Q: The target is the UPF0235 protein DD617_03720 from Candidatus Uhrbacteria: MILTVHVQPNARQTEITNWLDDTTVKIRVAAIAEKGKANEALLRFLADYFETNISSINLIRGGMTKMKQIEIPDSLWFVRRT

The starting binder is an antibody Fv: VH: EVQLVQSGAEVKKPGESLKISCKGSGYTFTDYAIGWVRQMPGEGLEWLGIINPELSDTKYSPSFQGQVTISVDKSINTAYLHWSSLKASDTAMYFCARTQNPLTPRLQPNFGFDPWGQGTLVTVSS VL: EIQMTQSPSTLSASVGDRVTITCRASQSVYDALAWYQQKPGKAPKLLIYKTSTLQSGVPSRFSASGSGTEFTLTISGLQPDDFATYYCQQARRSSSAFGQGTKVEIK

The predicted pose of the binder on its target:
């Protein structure tokens, strides 16, 4: 499954701001707006949020932008497999 | 209309087994999770666990792990709460409740419960 | 297991009052917070989910906010129908817990 994330860096804490639709979310990230640091913080947050291993979460697009596409495992407990 | 209808009140003795039911209607049963909630007399709400009826996959509160079994029969749109050996401390009102959000392809994890069953009173006494 | 603590446990109020109920989590529950109303002998009724989203059919005098570990429910202009017990619930993906409840009583 593909999650679209709108990232705001330099936050005090990493948190969800709001969902724009069922697969699009705004997230504030507690990391400096430095290449790689914000991405790493985001992926760790999402691994905990989705209760999965960070190795199962893949940044597909937007590694250098604030709009990212992230692959989430289809095997999550509350997500119906397609 | 979406409804959850629970089985009737039970009066049991310690050591007896019991299975109470929750039948869903007005929606696709396997598209939504079913949770069970206990309320002891005069007390607050306690989450017991939740089942994904499509996969028969269950999560339990750590406080209740091994004390009850949650199951489903998809062919009759029914979820169950089961005790193999009742204790007097199991005396309570038991609610089933459906997640508001469907299990179909969505990444939002917020499972407020709506609707709820009417409750099943279980009384366990010598 | 995530512990949910409500305050106050009991609240006395009059019709027309503004009341606020607080719910604290022992660790972040992100946006996975719901509020319920329960009257004696009845099943709980969902008021708010996803922290601040009002359930269909719930009066606009109910509102809520918060994030992470601290959340509030506000009733602006308390009505006779609002005297009840209120529960918060953390509803992360595979686990849940309720607060101990807040009873709103007539003054």
């Amino acid at each position: 499954m593909i999650l679209t994330v709108h990232v705001q860096p330099n936050a005090r804490q990493t948190e969800i701001t709001n969902w724009l639709d069922d697969t699009t979310v705004k997230i504030r990230v507690a990391a400096i707006a430095e290449k790689g640091k914000a991405n790493e913080a985001l992926l760790r947050f999402l691994a905990d949020y989705f209760e999965t291993n960070i190795s199962s979460i893949n940044l597909i697009r937007g590694g250098m932008t604030k709009m990212k596409q992230i692959e989430i495992p289809d095997s999550l407990w509350f997500v119906r497999r397609t | 209309e979406v409804q959850l209808v629970q089985s009737g009140a039970e009066v049991k003795k310690p050591g007896e087994s019991l299975k109470i039911s929750c039948k869903g209607s007005g929606y696709t049963f396997t598209d939504y999770a079913i949770g069970w909630v206990r309320q002891m007399p005069g007390e607050g709400l306690e989450w017991l666990g939740i089942i994904n009826p499509e996969l028969s996959d269950t999560k339990y509160s750590p406080s209740f792990q091994g004390q009850v079994t949650i199951s489903v029969d998809k062919s009759i749109n029914t979820a169950y709460l089961h005790w193999s050996s009742l204790k007097a401390s199991d005396t309570a009102m038991y609610f089933c409740a459906r997640t508001q959000n469907p299990l179909t392809p969505r990444l939002q994890p917020n499972f407020g419960f709506d609707p709820w069953g009417q409750g099943t009173l279980v009384t366990v006494s010598s | 297991e995530i512990q949910m603590t409500q305050s106050p446990s009991t609240l006395s109020a009059s019709v027309g009052d503004r009341v606020t109920i607080t719910c604290r989590a022992s660790q972040s529950v992100y946006d996975a917070l719901a509020w319920y109303q329960q009257k004696p002998g009845k099943a709980p009724k969902l008021l708010i989910y996803k922290t601040s989203t009002l359930q269909s059919g719930v009066p606009s005098r109910f509102s809520a906010s918060g994030s992470g570990t601290e959340f509030t429910l506000t009733i602006s202009g308390l009505q006779p129908d609002d005297f009840a017990t209120y529960y918060c619930q953390q509803a992360r993906r595979s686990s849940s817990a309720f607060g101990q409840g807040t009873k709103v009583e007539i003054k």

How does it sit on the target?

A: With each chain numbered sequentially, heavy-chain CDR-H3 lies across target W19, D22 and a neighbouring hydrophobic patch, while CDR-H2 gathers around target W77. The light-chain loops meet the target's helical residues F45, D48, Y49 and F50, along with E51 just beyond them. All structures and outcomes here are computed predictions, judged at the interface, rather than measurements.

Q: What does heavy-chain L107Y do in CDR-H3?

A: It is predicted to be harmless, about level with the parent, which is kept. Leucine nestles among target M1, L3, W19, T23, F50 and I72 and shares a backbone hydrogen bond with D22, whereas tyrosine only grazes D22. The pose shifts: heavy-chain N52 loses target W77, and heavy-chain D31 loses its salt bridge to target R80. New hydrogen bonds from heavy-chain N52 and D57 to the backbone of target L76 may compensate.

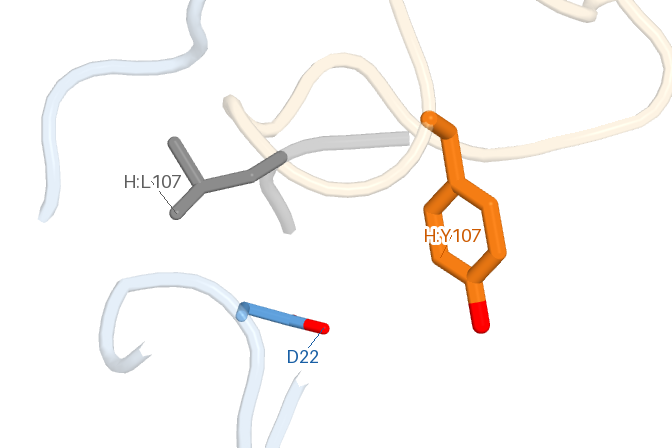
Heavy-chain L107Y near target D22, with the old binder laid onto the new pose, the old side chain gray, the new one orange and the target blue. Only one of the repeated predictions is pictured each time, with dashes for its possible hydrogen bonds; the text goes by what most predictions agree on, which may be fewer bonds.

Q: And heavy-chain F111W, in the same loop?

A: The modelled interface deteriorates. Phenylalanine rests against target F78, and the tryptophan variant cannot be placed reliably. The larger ring system may not fit this aromatic contact.

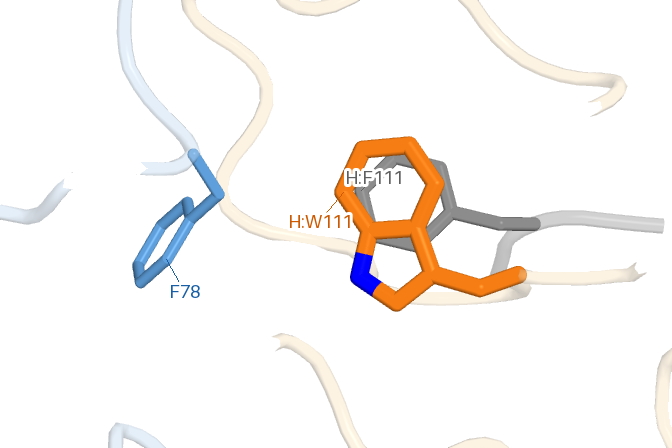
Heavy-chain F111W beside target F78.

Q: How does heavy-chain P109I fare?

A: It is expected to hurt. This CDR-H3 proline lies against target W19 and Y49, while isoleucine leaves the binding arrangement uncertain. Both are nonpolar, so proline's compact ring or its restraint on the backbone probably matters.

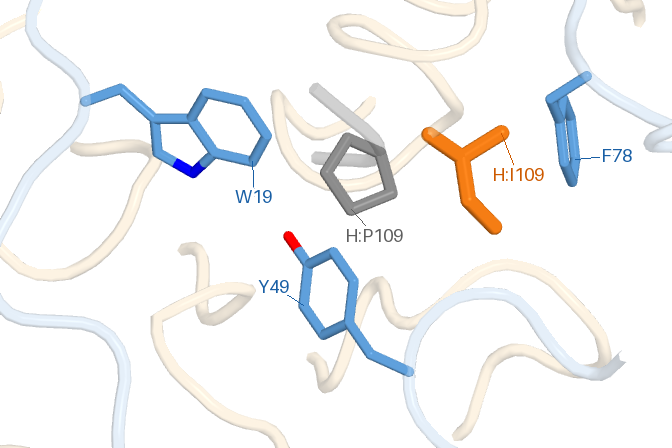
Heavy-chain P109I laid onto the parent's pose, with target W19, Y49 and F78.

Q: What about light-chain D31M, in CDR-L1?

A: That is predicted to weaken binding. Aspartate touches target I16 and hydrogen-bonds to W19 and Y49. No dependable pose emerges with methionine, plausibly because it is a poor acceptor for the indole NH and phenolic hydroxyl of those two aromatics.

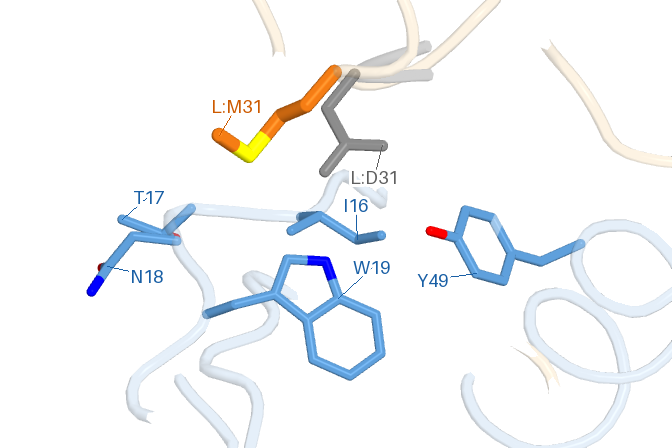
Light-chain D31M laid onto the parent's pose, with target I16, W19 and Y49.

Q: What happens with heavy-chain N52F, in CDR-H2?

A: The change is predicted to be harmful. Asparagine both leans on target W77 and hydrogen-bonds to its backbone. Phenylalanine adds bulk and cannot make that side-chain bond, a possible explanation, although the variant's own contacts are unresolved.

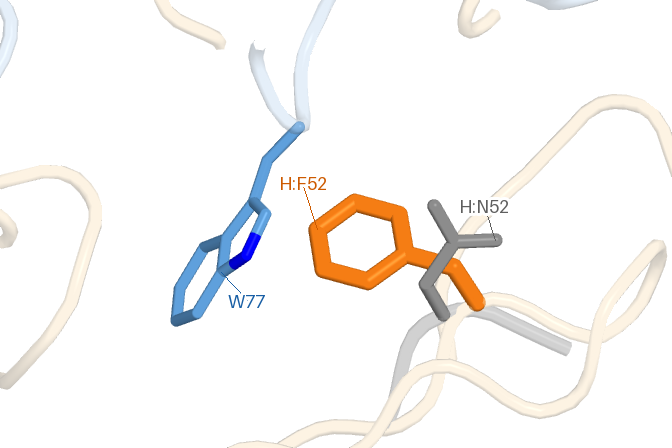
Heavy-chain N52F next to target W77.

Q: And light-chain D31S?

A: Serine is expected to hurt as well. The parent's contacts with target I16, W19 and Y49 give way to an uncertain pose. Taken with methionine, this suggests that the site needs aspartate's particular reach and hydrogen-bond acceptors, which a short hydroxyl side chain cannot match.

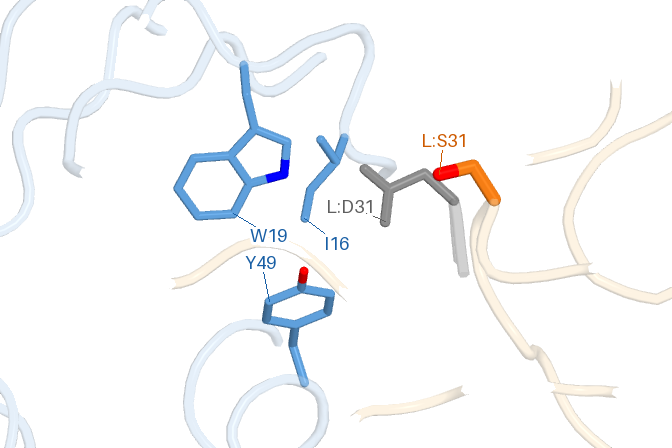
Light-chain D31S with target I16, W19 and Y49.

Q: What does light-chain S94G do in CDR-L3?

A: It is predicted to weaken binding. Serine hydrogen-bonds to target E51, and the glycine variant has no trustworthy placement. Losing the hydroxyl, loosening the loop, or both could be responsible.

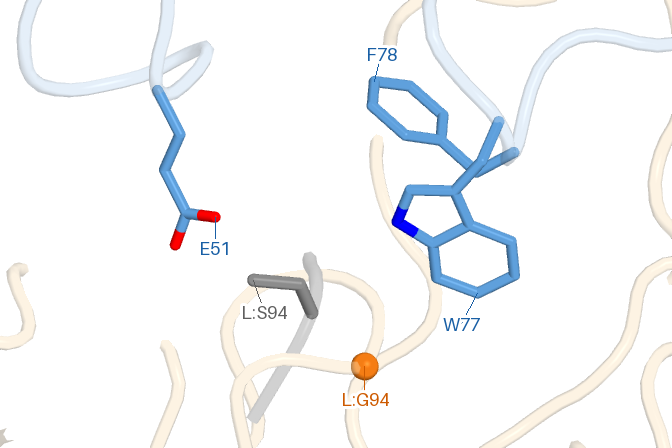
Light-chain S94G with target E51, W77 and F78.

Q: How about light-chain Y30S, in CDR-L1?

A: Here the modelled interface deteriorates. Tyrosine lies against target F45 and Y49 and hydrogen-bonds to D48. Where the serine variant sits is unclear, but so small a side chain is unlikely to cover this aromatic face of the helix.

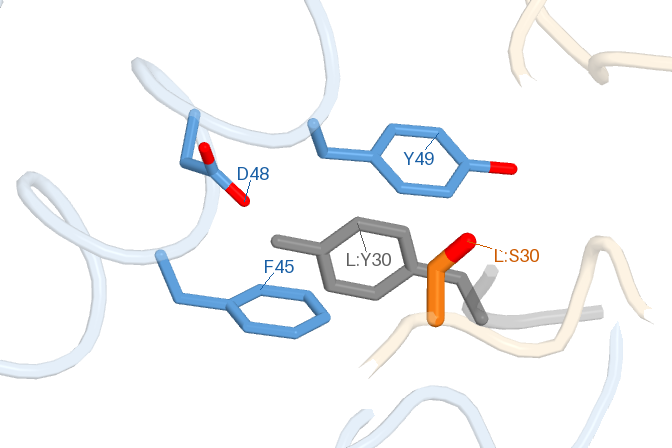
Light-chain Y30S facing target F45, D48 and Y49.

Q: And light-chain Y30N?

A: This too is predicted to be harmful. No reliable arrangement replaces tyrosine's contacts with target F45, D48 and Y49. Asparagine and serine can both form hydrogen bonds, which points to the ring and its reach as the missing features.

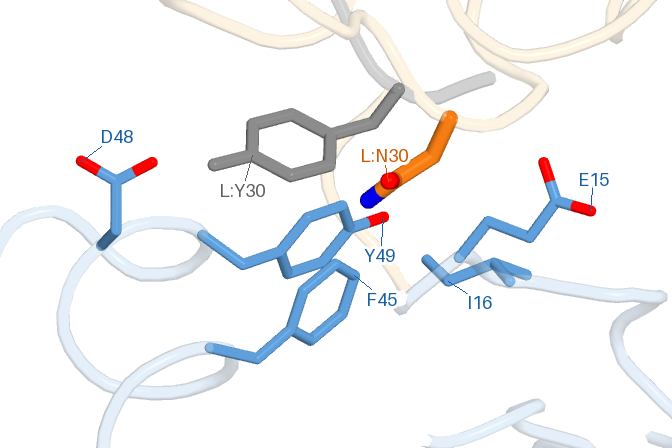
Light-chain Y30N laid onto the parent's pose, with target F45, D48 and Y49.

Q: What comes of light-chain R93I, in CDR-L3?

A: The modelled interface improves greatly, and this variant becomes the parent. Arginine lies against target F50 and F78. Isoleucine fits against E51, W77 and F78, and its backbone hydrogen-bonds to E51. Heavy-chain A33 also gains contact with target W77, and light-chain R92 with target E51. A compact, branched hydrocarbon probably suits these aromatic surroundings better than a long, charged side chain, letting both chains settle closer.

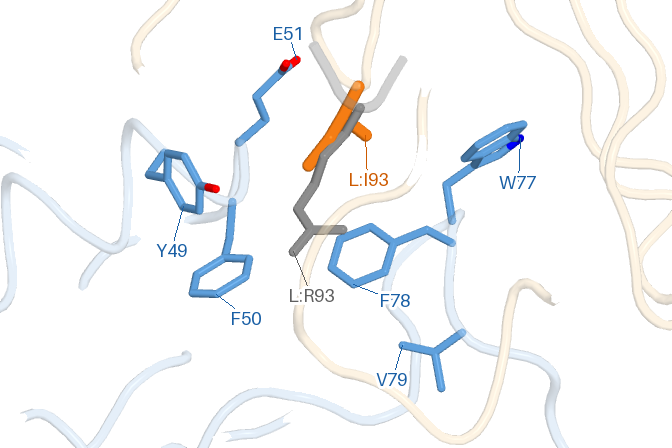
Light-chain R93I among target F50, E51, W77 and F78.

Q: On that parent, what does heavy-chain L55Y do?

A: It is expected to hurt. This CDR-H2 leucine only brushes target W77. Tyrosine reaches the backbone of target R81 with a hydrogen bond, but heavy-chain A33 loses its contact with target W77. The added bond may not repay a poorer fit around that tryptophan.

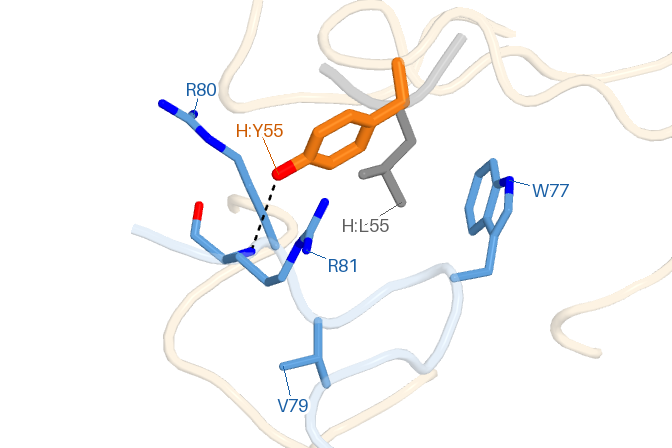
Heavy-chain L55Y with target W77, V79, R80 and R81.

Q: What about heavy-chain P105G, in CDR-H3?

A: It is expected to help, and it joins light-chain R93I in the parent. Proline scarcely meets target M1, and glycine only skims M1 and D22, so direct contact explains little. Nearby, heavy-chain L107 gains contact with target V79. A freer backbone may let the loop seat that leucine more favorably.

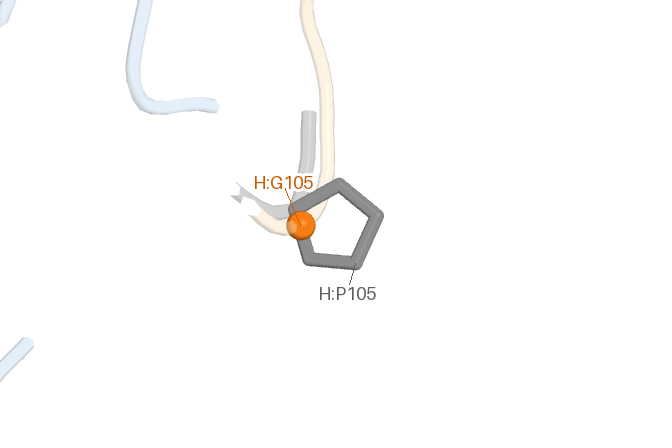
Heavy-chain P105G, with no target residue close enough to be drawn.

Q: And its neighbour, heavy-chain R106Y?

A: That is predicted to weaken binding sharply. Arginine touches target D22 and forms a salt bridge with it, while tyrosine keeps the touch without the charge pairing. Heavy-chain Q108 also loses its backbone hydrogen bond and packing with target D22, and heavy-chain P109 comes away from target W19. The salt bridge seems to hold this stretch of CDR-H3 in place.

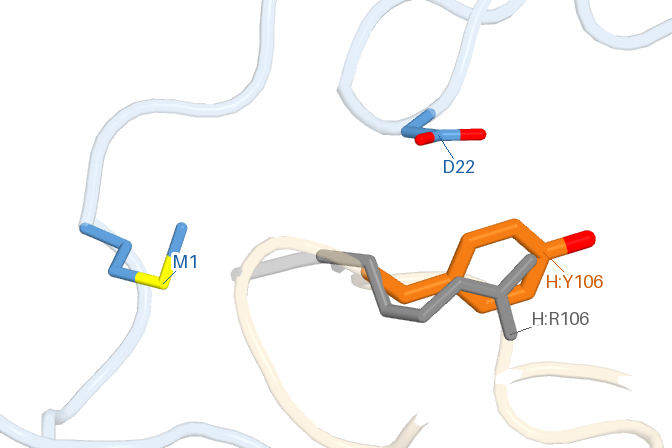
Heavy-chain R106Y near target M1 and D22.

Q: How does heavy-chain L103I turn out?

A: The modelled interface deteriorates. In the current parent, this CDR-H3 leucine makes only glancing contact with target W77, F78, V79 and R80. Isoleucine grazes F78 and V79, and heavy-chain N110 gains a hydrogen bond to target Y49. These contacts do not explain the decline.

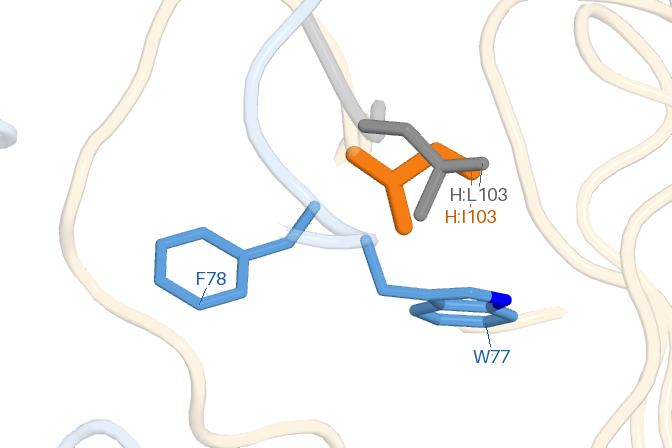
Heavy-chain L103I beside target W77 and F78.

Q: What is the effect of light-chain R92H, in CDR-L3?

A: It is predicted to be very harmful. Arginine hydrogen-bonds to the backbones of target D48 and Y49, lies along Y49 and E51, and forms a salt bridge with E51. Histidine, shorter and mostly uncharged, retains only the Y49 contacts. Heavy-chain T104 also parts from target R80, and heavy-chain Q108 from target D22, suggesting that arginine's reach and charge help position the whole Fv.

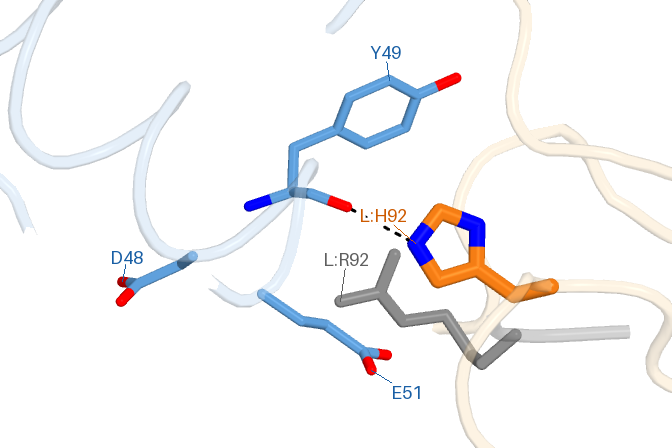
Light-chain R92H with target D48, Y49 and E51.

Q: What about light-chain Y30K?

A: It is expected to hurt badly. The parent's tyrosine still rests against target F45 and Y49, whereas the lysine variant's position cannot be established. Lysine offers length, but a flexible, charged chain is probably a poor substitute for a flat ring here.

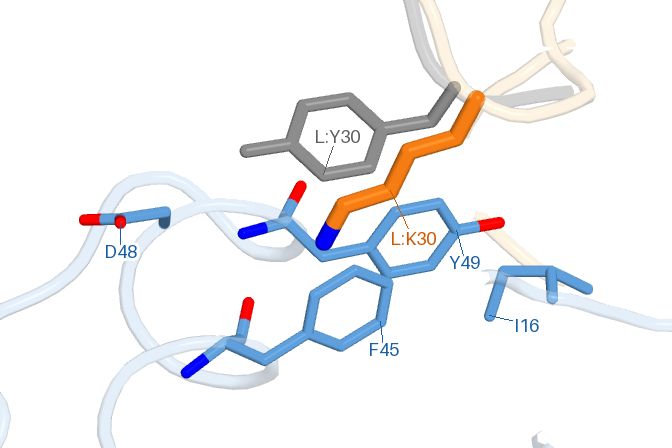
Light-chain Y30K laid onto the parent's pose, with target I16, F45, D48 and Y49.

Q: And light-chain Y30N on the current parent?

A: The modelled interface deteriorates severely. Asparagine keeps contact with target Y49 but loses F45. Heavy-chain E54 loses its salt bridge to target R80, and heavy-chain P109 leaves target W19. A new hydrogen bond from heavy-chain Q108 to the backbone of target D21 and a salt bridge between light-chain R92 and target D48 apparently cannot make up for this. Every replacement tried here is consistent with a need for the ring.

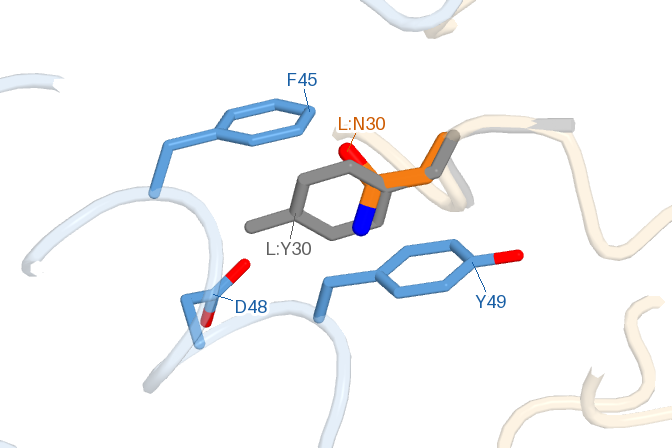
Light-chain Y30N beside target F45, D48 and Y49.

Q: Which design comes out best overall?

A: The one carrying light-chain R93I + heavy-chain P105G: VH: EVQLVQSGAEVKKPGESLKISCKGSGYTFTDYAIGWVRQMPGEGLEWLGIINPELSDTKYSPSFQGQVTISVDKSINTAYLHWSSLKASDTAMYFCARTQNPLTGRLQPNFGFDPWGQGTLVTVSS VL: EIQMTQSPSTLSASVGDRVTITCRASQSVYDALAWYQQKPGKAPKLLIYKTSTLQSGVPSRFSASGSGTEFTLTISGLQPDDFATYYCQQARISSSAFGQGTKVEIK

Its modelled interface improves greatly on the starting design's, and is predicted with moderate confidence.

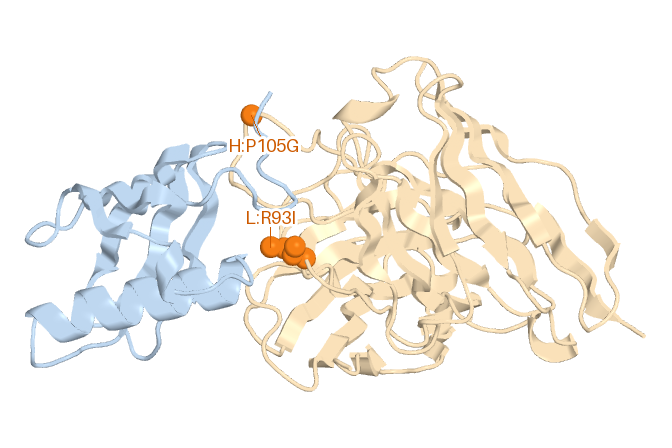
The whole final complex, with the target pale blue, the binder pale orange and the side chains that differ from the start as orange spheres.

Q: What does this target want from a binder?

A: The predictions favor close-fitting cover for its aromatic residues. That means a ring at light-chain Y30 against target F45 and Y49, a compact hydrophobe at light-chain I93 against target F50 and F78, and proline at heavy-chain 109 against target W19 and Y49. Target W77 is enclosed by heavy-chain A33, I50, N52, D57 and K59, with the small amide of N52 preferred to phenylalanine.

They also favor specific polar partners: arginines at heavy-chain 106 and light-chain 92 for target D22 and E51 respectively, aspartate at light-chain 31 for target W19 and Y49, and serine at light-chain 94 for target E51. Glycine is preferred to proline at heavy-chain 105, perhaps for flexibility. Heavy-chain L107 covers the hydrophobic patch, although tyrosine is tolerated in the starting design with a shifted pose.

The predictions argue against trading those arginines for aromatic rings, putting small polar residues or lysine at light-chain 30, adding aromatic bulk at heavy-chain 52, 55 or 111, and swapping leucine for isoleucine at heavy-chain 103.